Side-chain changes in a minibinder against a Stenotrophomonas DUF3757 protein

The target was a DUF3757 domain-containing protein from Stenotrophomonas.

Target sequence: MKYVHGLLLLCLSTGVAGTAAAQEEHCPSPGSIRALPHGLYLVDDPGSPRWLGIAQGGVGGAVTGFASGIVRPHADDETIGFLHGCSYHLQRGEILLKHEDGNDLVALKNLPAWERKKGLFGIVYHECTGPAQVCRFSR

Starting binder: DYLFRFLYKQILFFDYPDYFYYKLFKKILKYLDREEGRKRGGRRREEEEEEEREFEKELQEYRREYRRHYIRNYILFLLLA

A model of the two together, with the target as the first chain:
């Protein structure tokens, strides 16, 4: 009987240690994007994942605003999908920024901000056109 | 123009090889990290020039592959339309 209360305390301690796994992210704000030589666009904020875009052809210039976040849905659950990236308007064209951890599976957060869209050839994707900070997702 | 932008997004969602993009992504981040460190340290001009050439070569290869992928998918779109 004496050891039952000790086991409960250990379970509570273990439970608290597990709470650090949930991380909610969002598309980077346009102001956090650095335009670098060679047509590179980098987000490198301290304590946050990096994002990189590589401009093609005549695409370039200053970042002028957020365009959209894009997630490709997982077949089994419409709230889970592969993070494609976040796109931004430039003075000339648009740039897609990709997350440094890749097209990992993410859960959509702030679901009202994400709109399911059906594209050419039946390709389905989720698009968030609101301000970058509302286009949220988690690992 | 709107239709063209829509179709452009759809063409890029088809099978762009993300593996190739992320392989280059890691190389670019590594290069940028070295530039930050080496701006503070004395390096020979020859090393800097060679690293810049290697970086530009990698980037040129990526842009070439990207154009090939885009042109191929655009042609497939025209044939299917």
């Amino acid at each position: 009987m004496k050891y039952v209360h000790g086991l409960l305390l250990l379970c509570l301690s273990t439970g608290v240690a597990g709470t650090a796994a949930a991380q909610e992210e969002h598309c980077p704000s346009p102001g956090s994007i650095r335009a670098l030589p060679h047509g590179l666009y980098l987000v490198d904020d301290p304590g946050s994942p990096r994002w990189l875009g590589i401009a093609q052809g005549g695409v370039g210039g200053a970042v002028t605003g957020f365009a959209s976040g894009i997630v490709r849905p997982h077949a089994d659950d419409e709230t889970i999908g592969f993070l494609h990236g976040c796109s931004y308007h430039l003075q000339r064209g648009e740039i897609l920024l990709k997350h440094e951890d890749g097209n990992d599976l993410v859960a959509l957060k702030n679901l009202p901000a994400w709109e399911r869209k059906k594209g050419l050839f039946g390709i389905v994707y989720h698009e968030c056109t609101g301000p970058a900070q509302v286009c949220r997702f988690s690992r | 123009d709107y239709l063209f932008r829509f179709l452009y997004k759809q063409i890029l969602f088809f099978d762009y090889p993300d593996y190739f993009y992320y392989k280059l992504f890691k190389k670019i981040l590594k290069y940028l990290d070295r530039e930050e460190g080496r701006k503070r340290g004395g390096r020979r001009r020859e090393e800097e020039e060679e690293e810049e050439r290697e970086f530009e070569k990698e980037l040129q290869e990526y842009r070439r592959e990207y154009r090939r992928h885009y042109i191929r998918n655009y042609i497939l779109f025209l044939l299917l339309a």

All structures and binding effects described here were computed, not measured.

1. For this binder, L29F/D33E was predicted to be binding-neutral. In helix 2, the larger F29 kept leucine's contact with target R50 and also reached target L42 and L52. E33 kept the negative charge but lost the salt bridge to R50. The gain and loss may have cancelled, and the starting design remained the running best.

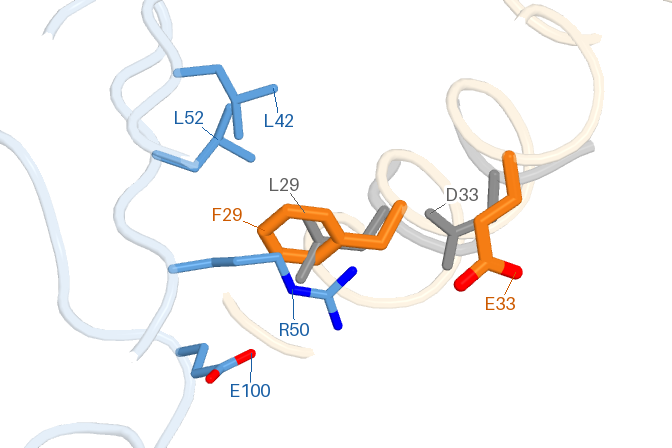
L29F/D33E, with old side chains in gray, new ones in orange, and target L42, R50, L52 and E100 in blue. These views use one predicted model apiece and draw its polar contacts as dashes; the discussion ignores those that don't recur across predictions.

2. Judged against the running best, the D18E/Y22H variant's predicted hold on the target was neither firmer nor looser. E18 preserved the salt bridge to target K98 and the hydrogen bond to target N103. The smaller H22 lay against target D101 and G102, giving up tyrosine's hydrogen bonds, which therefore seemed dispensable here. Neither change was kept.

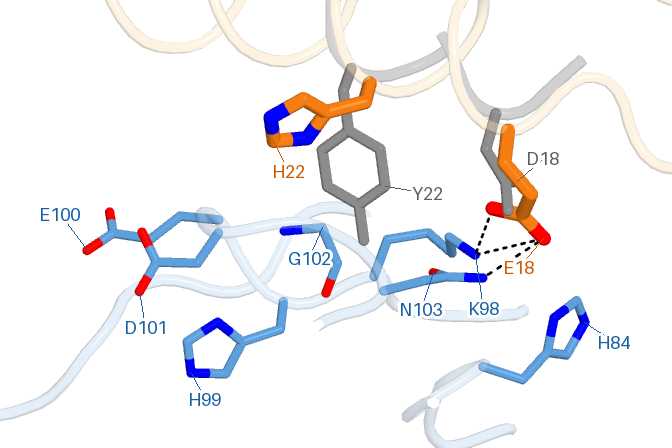
D18E/Y22H beside target H84 and the stretch from K98 to N103.

3. Bearing Q10E/F25N, the binder was predicted to bind with about the same strength. In helix 1, E10 lost glutamine's hydrogen bond to the backbone of target L120. In helix 2, F25 had touched target W51, L52 and K98 through E100, whereas N25 reached only L52. That broad aromatic contact apparently mattered less than its size suggested. The candidate was set aside.

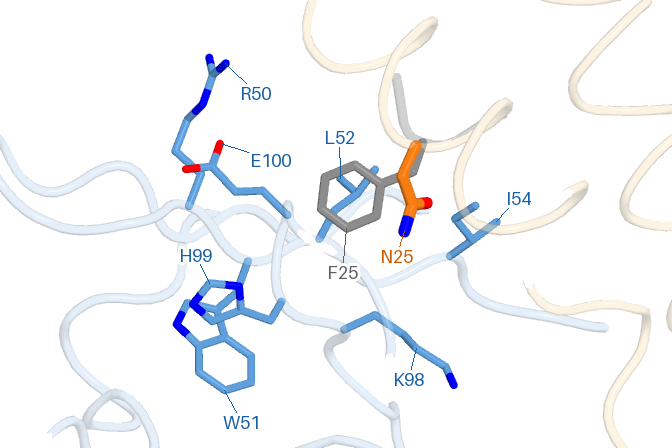
F25N among target W51, L52, K98, H99 and E100.

4. Of the running best and the E52S/Y62L variant, the better predicted binder was the running best, by far. In helix 3, E52 had hydrogen-bonded to target H38, and the Y62 ring had rested on target I54. Shorter side chains might have failed to reach these partners, but the variant could not be placed reliably, so the cause stayed uncertain.

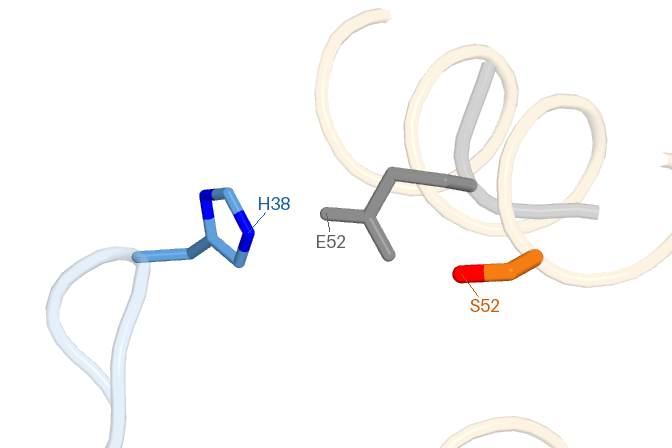
E52S near target H38.

5. With E56Q/Y62E, the modelled association seemed to deteriorate. E56 had lain against target H38, and Y62 against target I54. Again no dependable structure emerged. Both this rejected candidate and the previous one removed Y62, suggesting that an aromatic ring suited the nonpolar I54, although neither tested it alone.

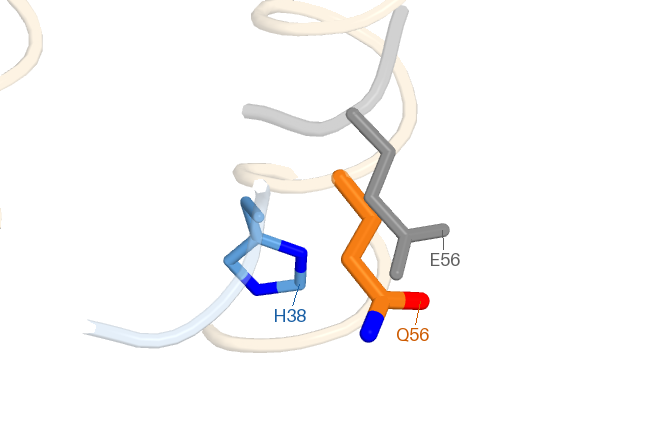
E56Q near target H38.

6. Owing to Y21F/E56L, the complex was predicted to strengthen. Lacking the hydroxyl, F21 lost a hydrogen bond to the backbone of target L52 but packed against that residue, as well as target I54 and K98. L56 still touched target H38, while binder E52, F55 and L59 lost their contacts with it. Less polar side chains may have been easier to bury at these sites. Both changes were carried forward.

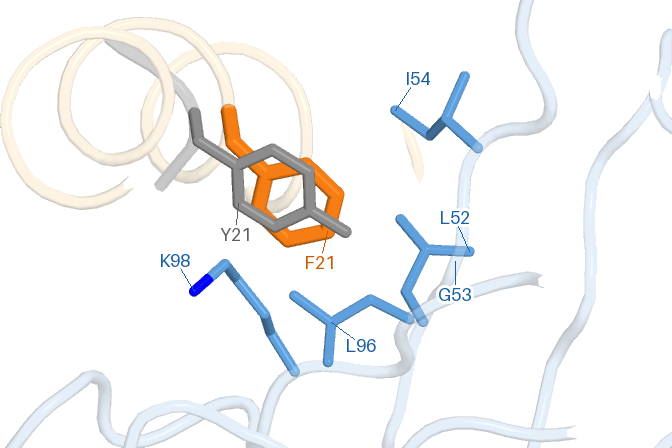
Y21F among target L52, G53, I54, L96 and K98.

7. For this binder, L32M/R63Q was predicted to hinder binding. M32 reached target L42 in addition to L36. Q63 retained arginine's hydrogen bonds to the backbone of target H38 and A55 and added packing against target I54 and Q56. These contacts did not explain the decline, though the lost positive charge might have contributed. The pair was dropped.

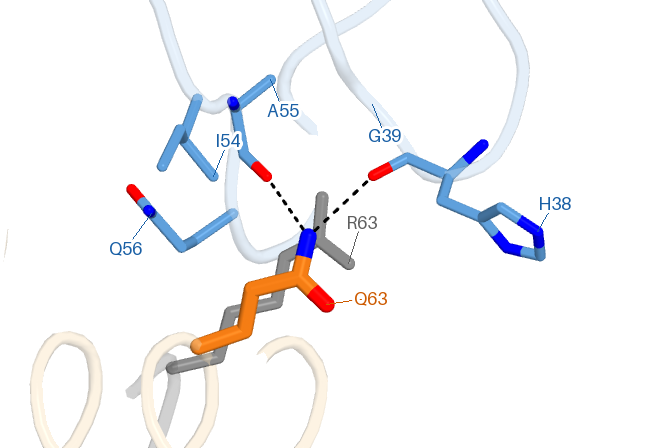
R63Q beside target H38, I54, A55 and Q56.

8. Judged against the running best, the I28T/Y66M variant's predicted hold was firmer. I28 had spanned target L40, L52 and I54, while the smaller T28 touched only L52. M66 took over tyrosine's contact with target Q56. The gains appeared in helix 1, where F13 added a backbone hydrogen bond to target H84 and packing against target L96, and F14 met target I70. Trimming bulk may have let the binder settle differently. This became the running best.

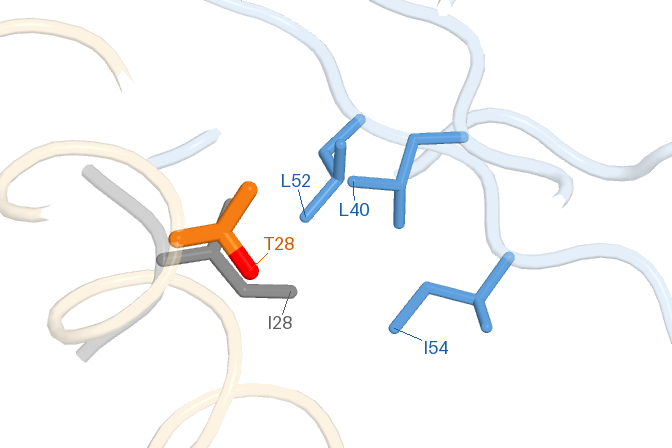
I28T facing target L40, L52 and I54.

9. Bearing F14I/F21Q, the binder was predicted to bind less strongly. F14 had packed against target I70, R72 and Y125 and hydrogen-bonded to R72 through its backbone, but I14 made no lasting contact. Q21 stayed beside target K98 and left target L52 and I54, plausibly because an amide matched those nonpolar residues poorly. Either change could have been responsible, and neither was kept.

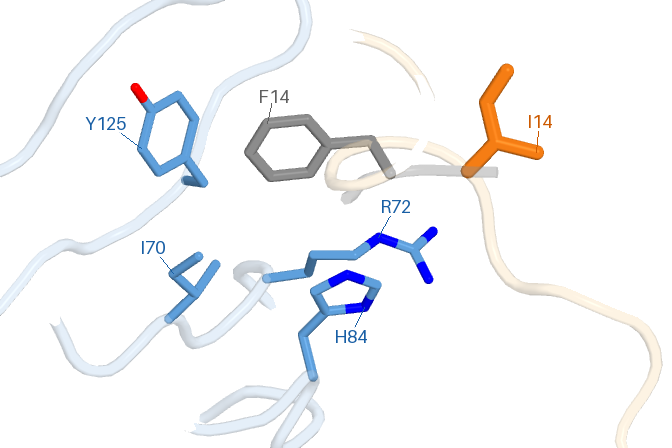
F14I near target I70, R72, H84 and Y125.

10. Of the running best and the F25H/E52A variant, neither was the better predicted binder. H25 kept the contact with target L52 and exchanged target R50, W51 and E100 for I54 and K98. E52 had only grazed target H38 by this stage, so alanine probably had little to lose. Position 25 again tolerated a more polar residue, and the running best stood.

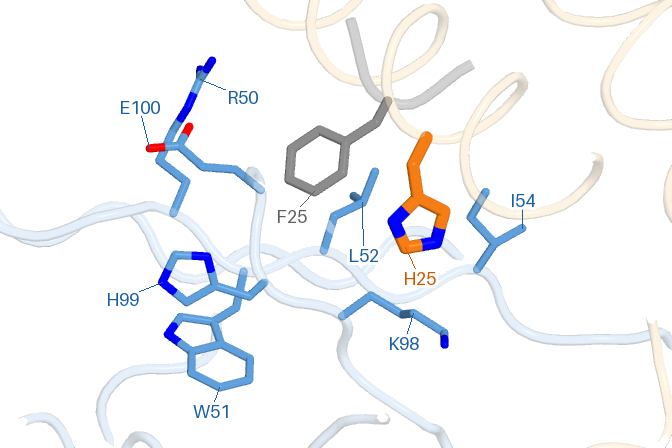
F25H among target R50, W51, L52, I54, K98 and E100.

11. With F6D/F13L/F14V/F25Q, the modelled association seemed to improve. L13 kept its backbone hydrogen bond to target H84, and its packing shifted from target I70, S87 and L96 to E94, I95 and L96. V14 retained contact with target Y125, and its backbone now bonded to both target R72 and H84. Binder Y8 also engaged target V59 and E94. D6 lost a marginal contact with target L120, and Q25 only brushed the surface. Smaller residues may have seated helix 1 better against the target's strands, but no single change could take the credit. All four were carried forward.

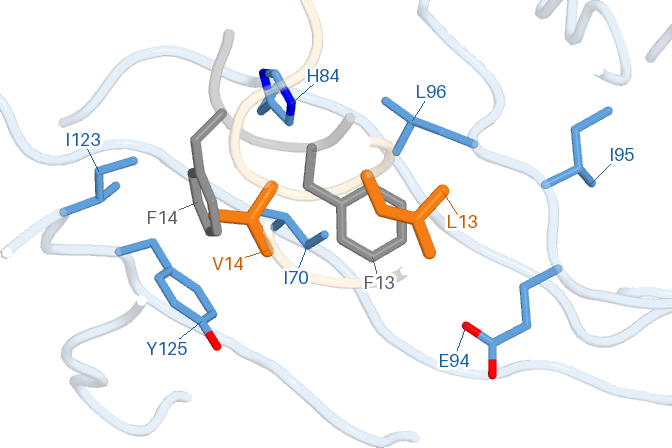
F13L/F14V beside target I70, H84, E94, I95, L96 and Y125.

12. Owing to I11K/K30R, the complex was predicted to weaken. Neither position held a stable contact with the target before or after. However, binder Y8 lost its packing against target V59 and E94, and Q10 lost a hydrogen bond to target Y125. The effect was presumably indirect, perhaps through a shift of helix 1. The pair was rejected.

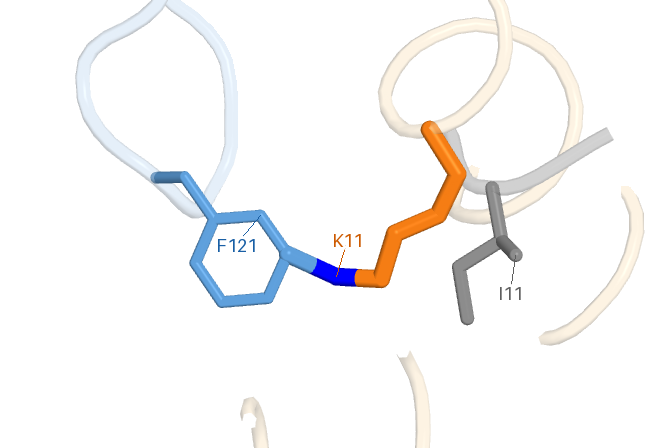
I11K with target F121.

13. For this binder, V14N/P17Y made no clear difference to predicted binding. N14 lost valine's backbone hydrogen bonds to target R72 and H84 and its packing against target Y125. In the adjoining loop, Y17 reached target L96, which proline had not, and the backbone of binder L12 picked up H84. These gains may have offset the losses. The running best was retained.

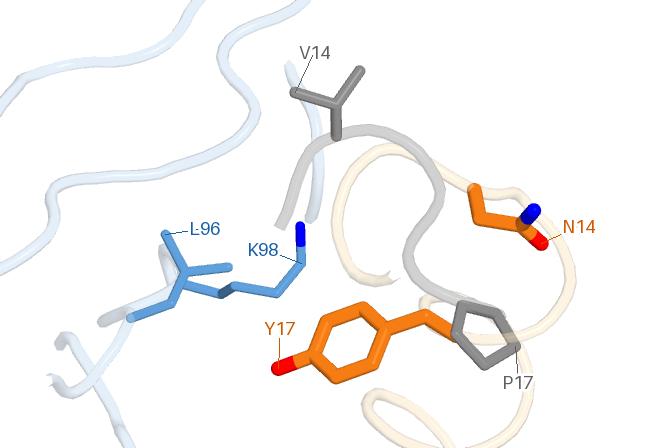
V14N/P17Y near target L96 and K98, with the old binder laid onto the new pose.

14. Judged against the running best, the Q10Y/V14N variant's predicted hold was looser. Y10 lay against target L120, F121 and I123 but gave up glutamine's hydrogen bonds to target Y125 and the L120 backbone. N14 again lost valine's contacts, and binder Y8 left target V59 and E94. The added aromatic packing apparently could not compensate, and the candidate was dropped.

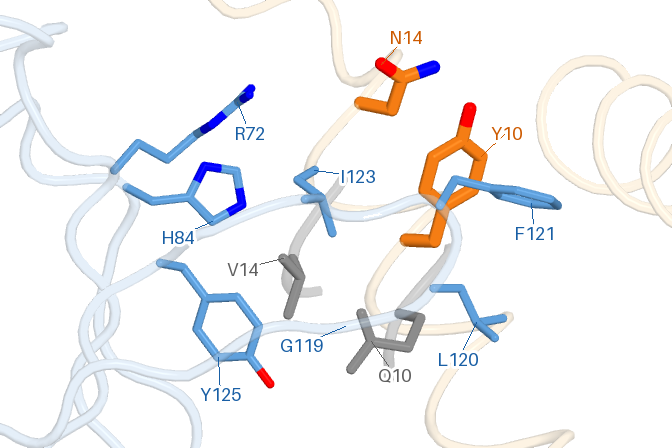
Q10Y/V14N among target R72, H84, L120, F121, I123 and Y125.

15. Bearing V14N/T28I, the binder was expected to bind less strongly. The restored I28 added target I54 to threonine's contacts with L40 and L52, while N14 again disengaged and binder Y8 lost its partners. The result fitted a preference for valine at 14, threonine at 28, or both. Neither change was kept.

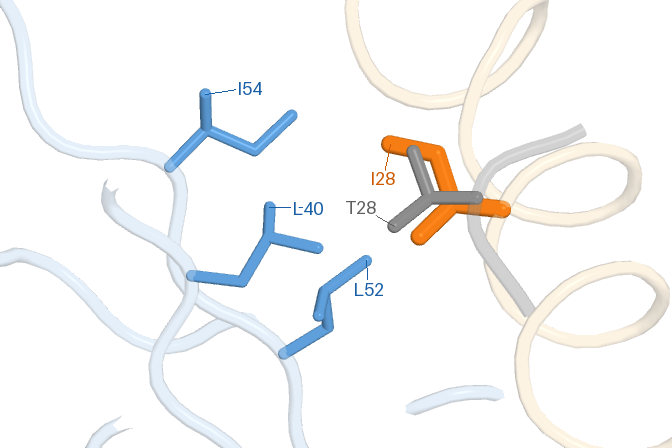
T28I facing target L40, L52 and I54.

16. Of the running best and the L12M/D15F/Y16A/Y31L variant, neither was predicted to bind better. M12 made fuller contact with target Q56, and F15 reached target L120 as well as I123. A16 gave up tyrosine's packing against target L96 and K98, L31 lost a faint contact with target H38, and binder Y8 came away again. New nonpolar packing may have balanced these losses, and the running best stood.

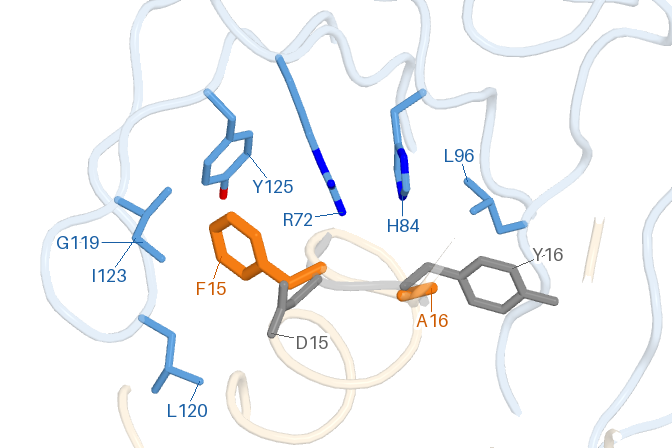
D15F/Y16A near target R72, H84, L96, L120 and I123.

The overall best was candidate 11, which carried F6D/F13L/F14V/Y21F/F25Q/I28T/E56L/Y66M and was predicted to bind far better than the starting design.

Final binder: DYLFRDLYKQILLVDYPDYFFYKLQKKTLKYLDREEGRKRGGRRREEEEEEEREFLKELQEYRREMRRHYIRNYILFLLLA

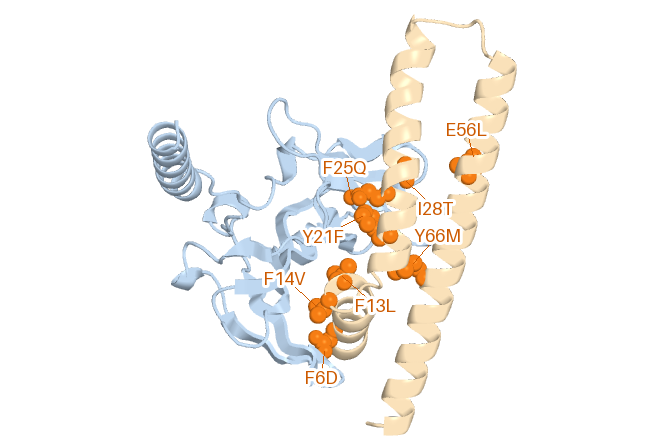
The final complex, with the target in pale blue, the binder in pale orange, and side chains that differ from the start as orange spheres.

In binder helix 1, the predictions favored moderately sized aliphatic residues at 13 and 14, packed against target E94 through L96 and Y125, with their backbone bonded to target R72 and H84. Around them, the aromatic Y8 met target V59 and E94, the positive K9 paired with target E127, and the Q10 amide bonded to target L120 and Y125.

In helix 2, they favored a nonpolar ring at 21 over target L52, I54 and K98, a small residue such as threonine at 28, and an acid at 18 facing K98. Position 25 accepted polar residues, as did position 6 in helix 1. In helix 3, the preferred set was leucine at 56 against target H38, tyrosine at 62 against target I54, arginine at 63 bonding to the target's backbone, and methionine at 66 against target Q56.

The predictions argued against replacing Y62 or R63, placing glutamine at 21, lysine at 11 or tyrosine at 10, and giving up the contacts of V14 without compensation. Each of these lessons was inferred from changes made in combination. Extra packing alone was a poor guide, since several candidates that added it were predicted to bind less well.